A nanobody against a Microbulbifer DUF3168 protein

The surface this nanobody covers on its target, a DUF3168 domain-containing protein from Microbulbifer, consists of two helices and the loops that follow them. It mixes aromatic and aliphatic side chains with charged groups and exposed backbone. Every structure and binding effect described here is inferred by computation, and none has been observed.

Target sequence: MIEQSLTTWLRALGATSVRPLFLQVDDAMPGITYTPVAERSSLGIDGTPDTQVSQIQIDVWALSYNDVKSLAQSVMDLNGFAGDFSGLHVGLVEAARNFEDFDAETRRYRVSIDLTIYS

Starting nanobody: QVQLQESGGGVVGPGGSLRLACAFSGRVSSILLIAWFRQTPGEERDFVAAIVIRTGIISYGDFVEGRFTITRDNAKNTVNLQMNFLKPEDTADYYCAALARDSSGRPRAYWGQGTQVTVSS

This is the structural model for those sequences.
């Protein structure tokens, strides 16, 4: 559920390819991979189960520095989101930049972004 | 804060064309992107097309296969979806959506009421 809503919005933000874990060699750029890191339940103010918390690493990949930074900023524009996340109700999305690098073998730039989704 | 109104839905034969329009108003300067989604009964929403306002980058869902074109008319505050070569599987409710910041600066999704597209022989 969360992954379908997430991939829908990542495509709308400008990703040509969206894949779990790894991009294939022939996937079109710019691309995004998502890696679920953790999922847990939080308690509400009254102690009842209230919120599902999903932690997901987003890697943005592109063939140019300008393209990777542009798409990464569009993903960062989700920071603070609340409401209807393409059929999933979300209380909050937190987005934080983690690191940037360059993969010399594929000659792709990467920006890594940590998402935390409270649903 | 942002209001969306879809128009242009209807009934058409296979291979036909329709042009959907999404008129947006309110805090228009706060819009980050405008998108079209579609939904058939019992299924999740499918991504159709989007335009990111700041960059002009356009994206399409895989099933579009070059048949649809999204365009923006800044003068009219509309985003249009030209749909050509329609197939029965394109039958769905089509929703316009905006990702936009509210008055506190937080991004929100705003959804239109939907417009039905029916492709039947």
């Amino acid at each position: 559920m969360i992954e379908q809503s997430l991939t829908t919005w990542l495509r709308a933000l400008g990703a040509t390819s969206v894949r779990p874990l790894f991009l294939q060699v022939d996937d079109a750029m710019p691309g995004i991979t998502y890696t679920p890191v953790a999922e847990r339940s939080s308690l509400g103010i009254d102690g009842t189960p209230d919120t599902q918390v999903s932690q997901i690493q987003i890697d943005v990949w592109a063939l140019s520095y300008n393209d990777v930074k542009s798409l990464a900023q569009s993903v960062m524009d989700l920071n603070g989101f609340a409401g209807d996340f393409s059929g999933l109700h979300v209380g909050l999305v937190e987005a934080a930049r983690n690191f940037e690098d360059f993969d010399a073998e594929t000659r792709r730039y990467r920006v890594s972004i940590d998402l935390t989704i409270y649903s | 804060q942002v209001q969306l109104q879809e128009s242009g839905g209807g009934v058409v034969g296979p291979g036909g064309s329709l042009r959907l329009a999404c008129a947006f108003s309110g805090r228009v300067s706060s819009i980050l992107l405008i998108a079209w989604f579609r939904q058939t009964p019992g299924e999740e929403r499918d991504f159709v097309a989007a335009i990111v306002i700041r960059t002009g980058i356009i994206s399409y869902g895989d099933f579009v296969e070059g048949r649809f074109t999204i365009t923006r008319d800044n003068a009219k505050n509309t985003v249009n979806l030209q749909m050509n070569f329609l197939k029965p599987e394109d039958t769905a409710d089509y929703y316009c959506a905006a990702l936009a910041r509210d008055s506190s600066g937080r991004p929100r999704a705003y959804w239109g009421q939907g417009t039905q597209v029916t492709v039947s022989s």

Residues are numbered sequentially along each chain, not by an antibody scheme. All mutations are in the binder, and each candidate is compared with the parent, the best design up to that point.

1. What does L33I/V52A, in CDR1 and CDR2, do to the starting design? It is predicted to destabilize the complex. Binder Leu33 lies against target Trp9 and Leu13, whereas isoleucine keeps only Leu13. Ala52 lets go of Leu13, and binder Tyr60 loses its backbone hydrogen bond to target Arg11. Thinner cover of this hydrophobic patch may be the cost.

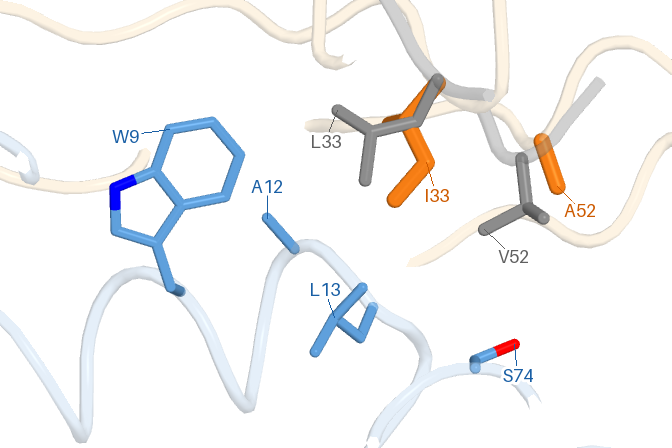
L33I/V52A near target Trp9, Ala12 and Leu13, with old side chains gray, new ones orange and target residues blue. The close-ups each come from a single predicted structure, whose polar contacts are dashed; the text counts only contacts that most of the models share.

2. And I57T/R106L, in CDR2 and CDR3? By the model, this candidate is more likely to bind, and it becomes the parent. Both positions only graze the target, still brushing its Gly14 and Gly80 afterward. Binder Arg108 gains a hydrogen bond to the Gly80 backbone, but the contacts offer little further explanation.

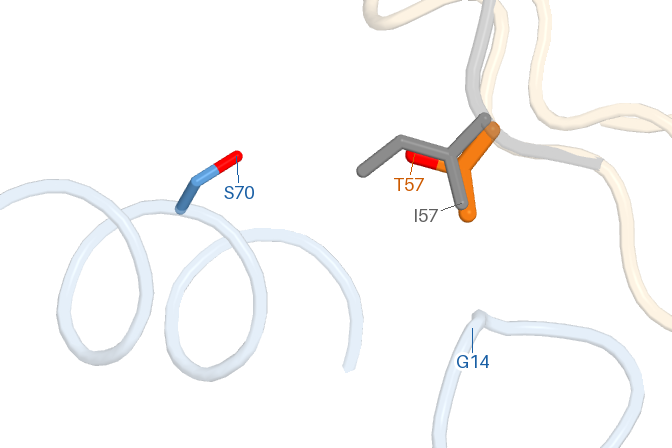
I57T beside target Gly14 and Ser70.

3. How does A50W/L99I fare? It is predicted to destabilize the complex severely. In CDR2, Trp50 reaches beyond target Ala12 to Trp9 and Phe85, while Ile99 in CDR3 adds target Leu78 and Phe85 to Phe81. Yet the binder's framework Phe37 and Phe47 lose their hold on the first helix, perhaps wedged away by the bulky indole.

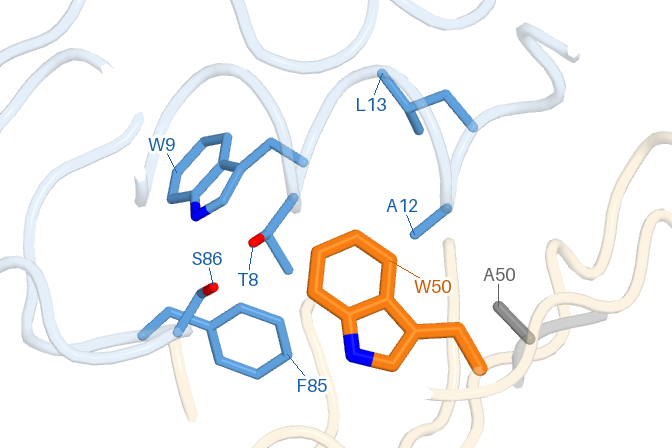
A50W among target Trp9, Ala12 and Phe85.

4. What about S59M/L99T? The model finds binding far less likely and cannot place the binder reliably. In the parent, Ser59 of CDR2 hydrogen-bonds to the target's Arg11 backbone, and binder Leu99 rests on target Phe81. Methionine has no hydroxyl, and threonine offers less nonpolar surface, so either could be responsible.

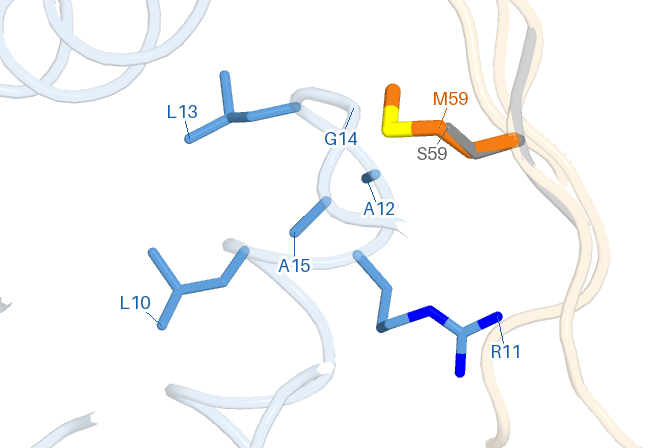
S59M laid onto the parent's pose, near target Arg11 and Ala12.

5. Next comes L106R/R108K, both in CDR3: what follows? The candidate is less likely to bind, by the model. Position 106 skims target Gly80 either way. Binder Arg108 bonds to the Gly80 backbone and leans on target Ala82, while lysine makes only glancing contact. Equal charge, it seems, need not mean equal fit.

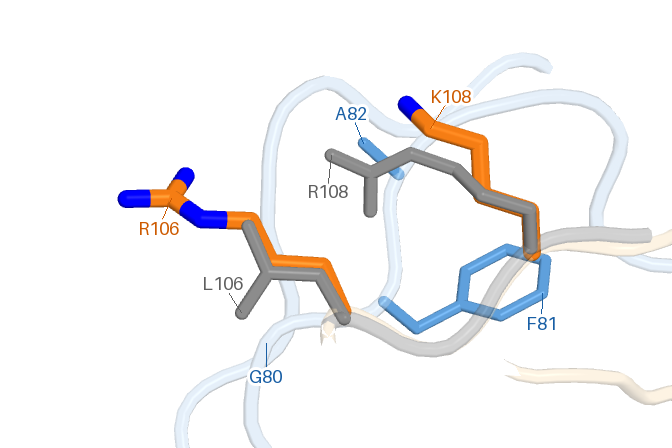
L106R/R108K beside target Gly80, Phe81 and Ala82.

6. What happens in CDR2 with A50L/S59T? A large destabilization is predicted, with no trustworthy pose. The parent's Ala50 and Ser59 sit against target Ala12 and Arg11. Threonine keeps a hydroxyl, but both replacements add bulk, which suggests little room at this end of the helix.

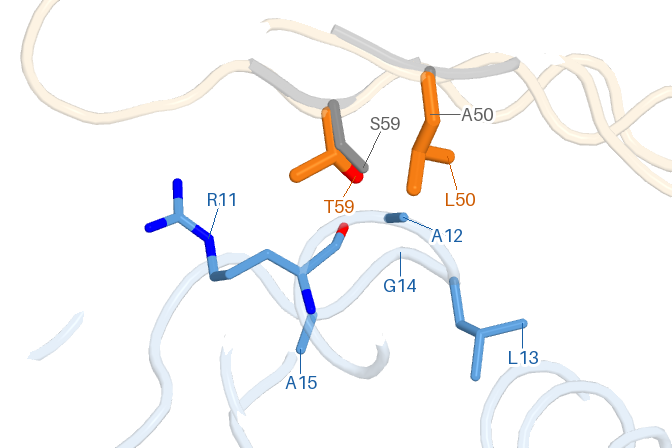
A50L/S59T laid onto the parent's pose, near target Arg11, Ala12 and Leu13.

7. Where does T57I/A109S leave us? Predicted stability is essentially unchanged, so the parent stays. Binder Ile57 merely brushes target Gly14 and Ser70. In CDR3, Ser109 keeps alanine's contact with target Phe81 and adds Trp9 and a hydrogen bond to the Asp84 backbone. Burying a hydroxyl costs it its water, which may cancel the benefit.

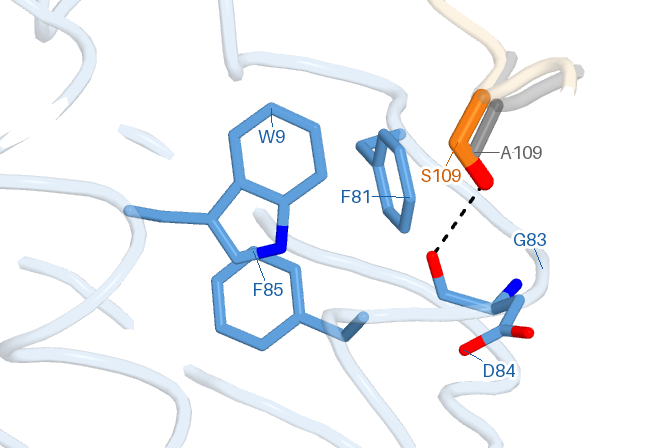
A109S near target Trp9, Phe81 and Asp84.

8. What is the effect of T55S/T57R in CDR2? By the model, binding is about as likely as before. Position 55 still grazes target Ser70, while Arg57 meets target Gly14 and Pro30 and forms a salt bridge with Asp67. Meanwhile binder Arg54 loses target Ser70, Gln73 and Ser74, so one anchor appears to be traded for another.

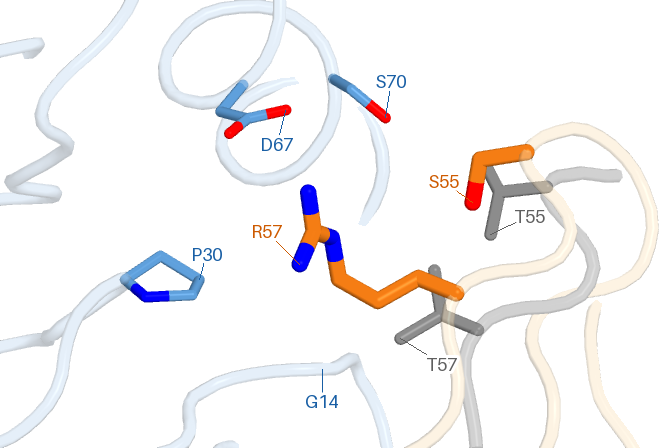
T55S/T57R with target Gly14, Pro30, Asp67 and Ser70.

9. Now take R54T/L99P: what does it do? Predicted stability drops sharply, and the pose becomes uncertain. The parent's Arg54 stretches along target Gln73 and hydrogen-bonds to Ser74 and the Ser70 backbone, a span threonine is too short for. Proline removes the leucine that meets target Phe81 and may also distort CDR3.

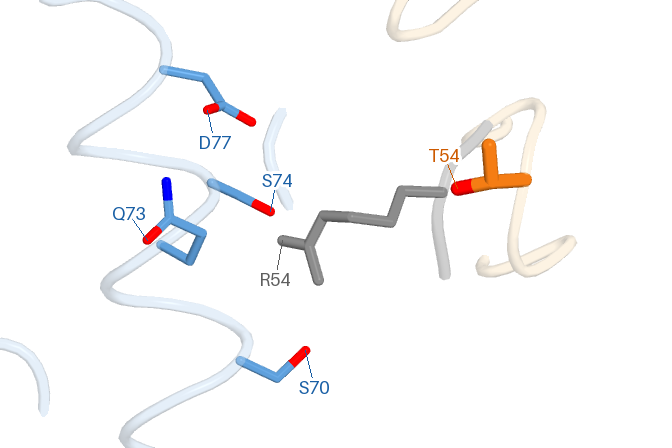
R54T laid onto the parent's pose, near target Ser70, Gln73 and Ser74.

10. How does the model judge T57S/P107A? It finds binding much less likely, with no dependable placement. Binder Thr57 hardly meets the target, but Pro107 in CDR3 nestles against the target loop from Leu78 to Phe81. Alanine lacks both the ring's surface and its stiffness, making that mutation the likelier cause.

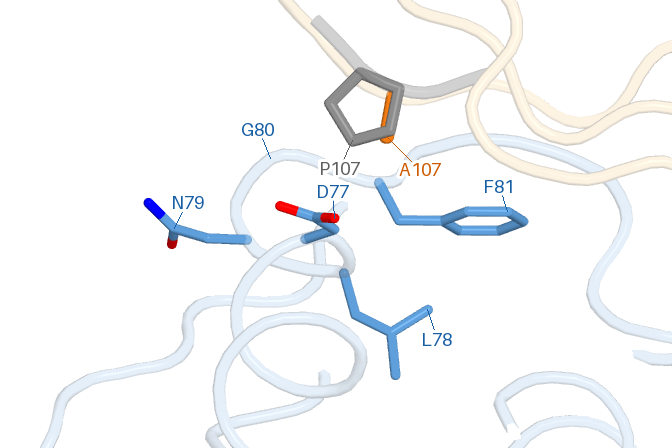
P107A beside target Leu78, Asn79, Gly80 and Phe81.

11. What comes of R108Y/A109D in CDR3? The pair is predicted to destabilize the complex greatly, leaving its geometry in doubt. Tyrosine replaces the arginine that engages target Gly80 and Ala82. Aspartate brings a charge to where alanine meets target Phe81, near the acidic Asp84, which is plausibly unwelcome.

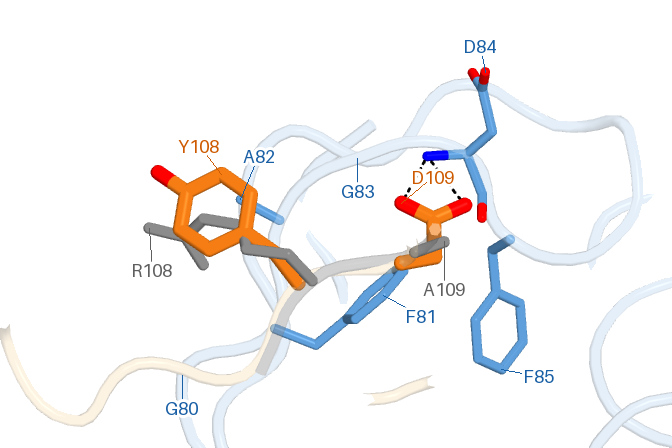
R108Y/A109D near target Gly80, Phe81, Ala82 and Asp84.

12. And L99Y/P107Y, in the same loop? This candidate is far less likely to bind, by the model, and has no convincing pose. The parent's leucine and proline both press on target Phe81. Aromatic rings can stack, but two tyrosines may be more than this space holds.

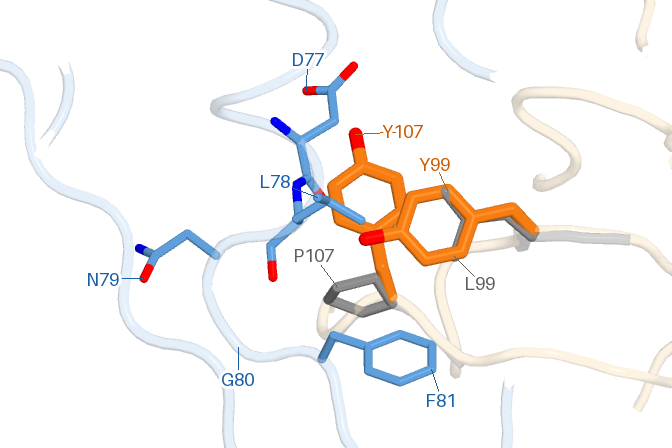
L99Y/P107Y laid onto the parent's pose, near target Leu78 to Phe81.

13. What does R101T/P107I bring to CDR3? Strong destabilization is predicted. Binder Ile107 keeps most of proline's contacts and makes backbone hydrogen bonds with target Gly80 and Ala82. However, Thr101 gives up arginine's salt bridge to target Asp77, and binder Arg108 loses its bond to Gly80. The new bonds apparently cannot compensate.

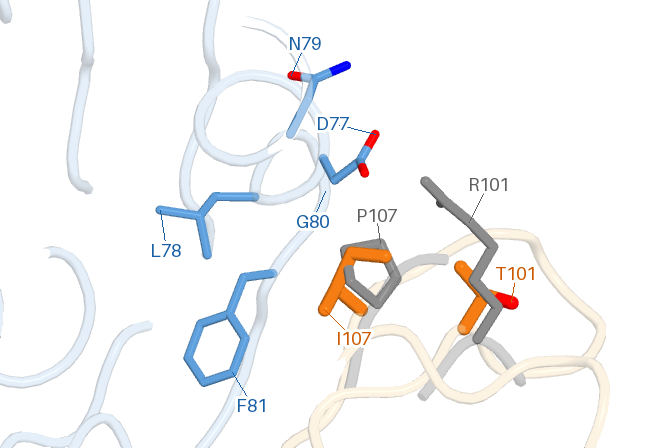
R101T/P107I beside target Asp77, Leu78, Gly80 and Phe81.

14. What should we expect from S30D/A109L? It is predicted to stabilize the complex and becomes the new parent. Position 30, in CDR1, has no lasting target contact before or after. Binder Leu109 spans target Trp9 and Phe81, where alanine meets only Phe81. Binder Phe37 also gains Trp9 and Leu32 gains target Asp77, though binder Trp111 leaves target Asp84. Fuller packing against the two aromatic rings is the probable benefit.

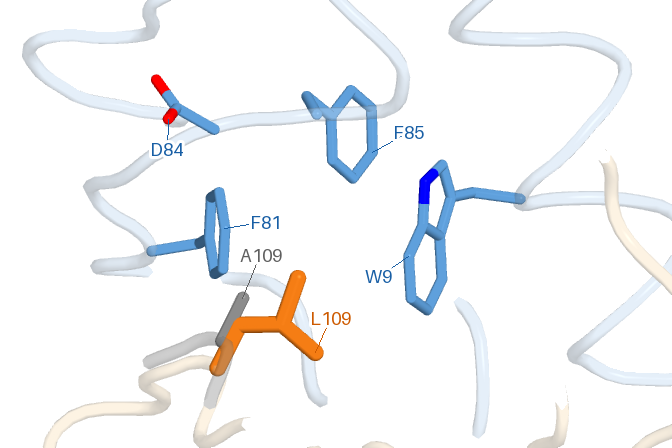
A109L near target Trp9 and Phe81.

15. How does A50S/L106Y compare with this parent? The model sees no real difference. Binder Ser50 stays on target Ala12 and adds a hydrogen bond to its backbone, while Tyr106 only skims target Gly80. With tryptophan and leucine in mind, small size seems to matter more than polarity at position 50.

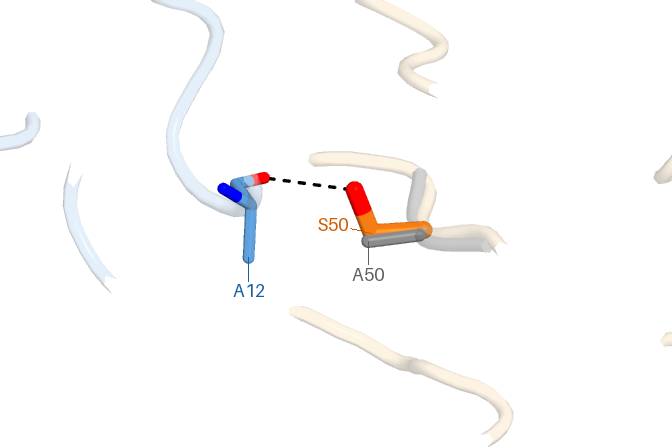
A50S beside target Ala12.

16. What about L33M/P107L? Binding becomes less likely, by the model. Binder Met33 keeps target Ala12 but swaps Leu13 for Trp9. Leu107 makes the same backbone bonds as isoleucine but no longer packs against target Asn79 and Gly80, and binder Arg101 exchanges its salt bridge with target Asp77 for hydrogen bonds to backbone. Proline may hold CDR3 in a better shape, though Met33 could share the blame.

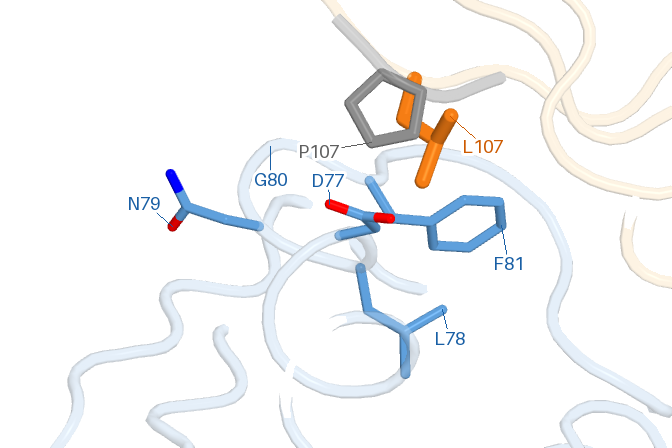
P107L beside the target stretch from Asp77 to Phe81.

17. What if D30S/L106R restores two starting residues? Predicted stability holds about level. Binder Ser30 has no steady partner, and Arg106 grazes target Gly80 and Leu92. Binder Arg108 loses its Gly80 hydrogen bond, so that bond alone seems minor. The result also points to Leu109 as the source of candidate 14's gain.

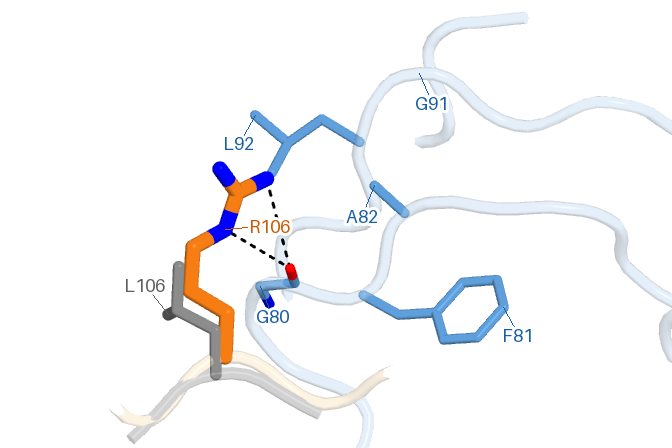
L106R near target Gly80 and Leu92.

18. How does R54G/L109S turn out? It is predicted to destabilize the complex heavily. Binder Gly54 abandons all of arginine's contacts on the second helix. Ser109 still touches target Trp9 and Phe81 and bonds to the Asp84 backbone, but binder Phe37 loses Trp9. A lost polar anchor and lighter hydrophobic packing may both contribute.

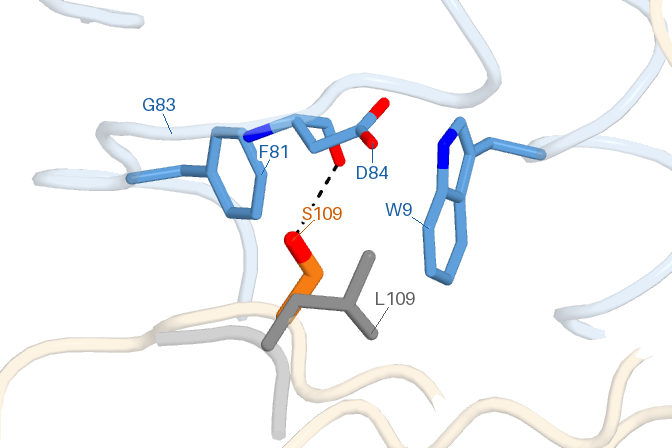
L109S near target Trp9, Phe81 and Asp84.

19. What does S59A/L109D do? By the model, it makes binding far less likely. Binder Ala59 cannot make serine's hydrogen bonds to the backbone of target Arg11 and Ala12. Asp109 leaves target Trp9 and lies against Phe81, Gly83 and Asp84. Despite a hydrogen bond to the Asp84 backbone, and a salt bridge from binder Arg45 to that residue, crowding two carboxylates together probably costs more.

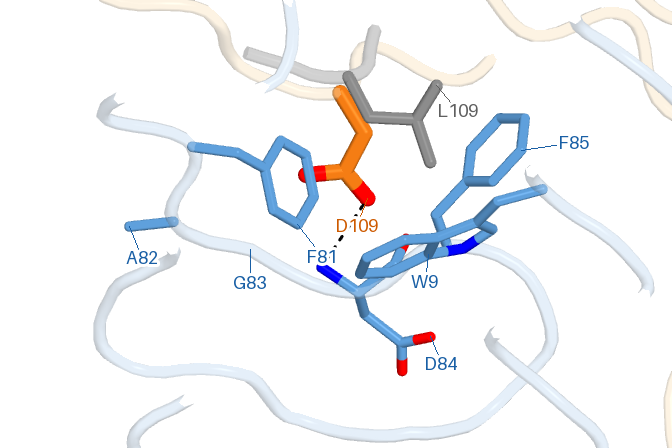
L109D near target Trp9, Phe81, Gly83 and Asp84.

The best design overall is candidate 14, carrying S30D/I57T/R106L/A109L. By the model, it is far more likely to bind than the starting nanobody, and its interface is predicted with confidence.

Final nanobody: QVQLQESGGGVVGPGGSLRLACAFSGRVSDILLIAWFRQTPGEERDFVAAIVIRTGTISYGDFVEGRFTITRDNAKNTVNLQMNFLKPEDTADYYCAALARDSSGLPRLYWGQGTQVTVSS

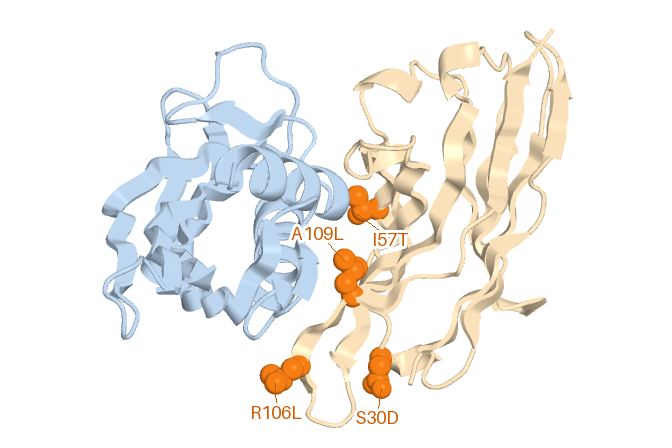
The final complex, with the target pale blue, the binder pale orange and side chains that differ from the start as orange spheres.

What does this target want from a binder? With mutations tested only in pairs, single positions are judged by inference. The predictions favor close nonpolar cover of target Trp9 and Phe81, with binder Leu109 touching both and Leu99 and Pro107 against Phe81. Along the first helix, they favor binder Leu33 and Val52 on target Leu13, framework Phe37 and Phe47 in place, a small residue at 50, and Ser59 bonding to the backbone.

Around that core, they favor long basic side chains: binder Arg54 at target Ser70 and Ser74, Arg101 at target Asp77, and Arg108 along the Gly80 loop. Binder Asp62 pairs with target Arg11, though it goes untested. Binder positions 30, 55, 57 and 106 appear more tolerant. The changes to avoid, by the model, are bulk at 50, aspartate at 109, and replacing Ser59, Leu99 or Pro107, even when the substitute makes new contacts.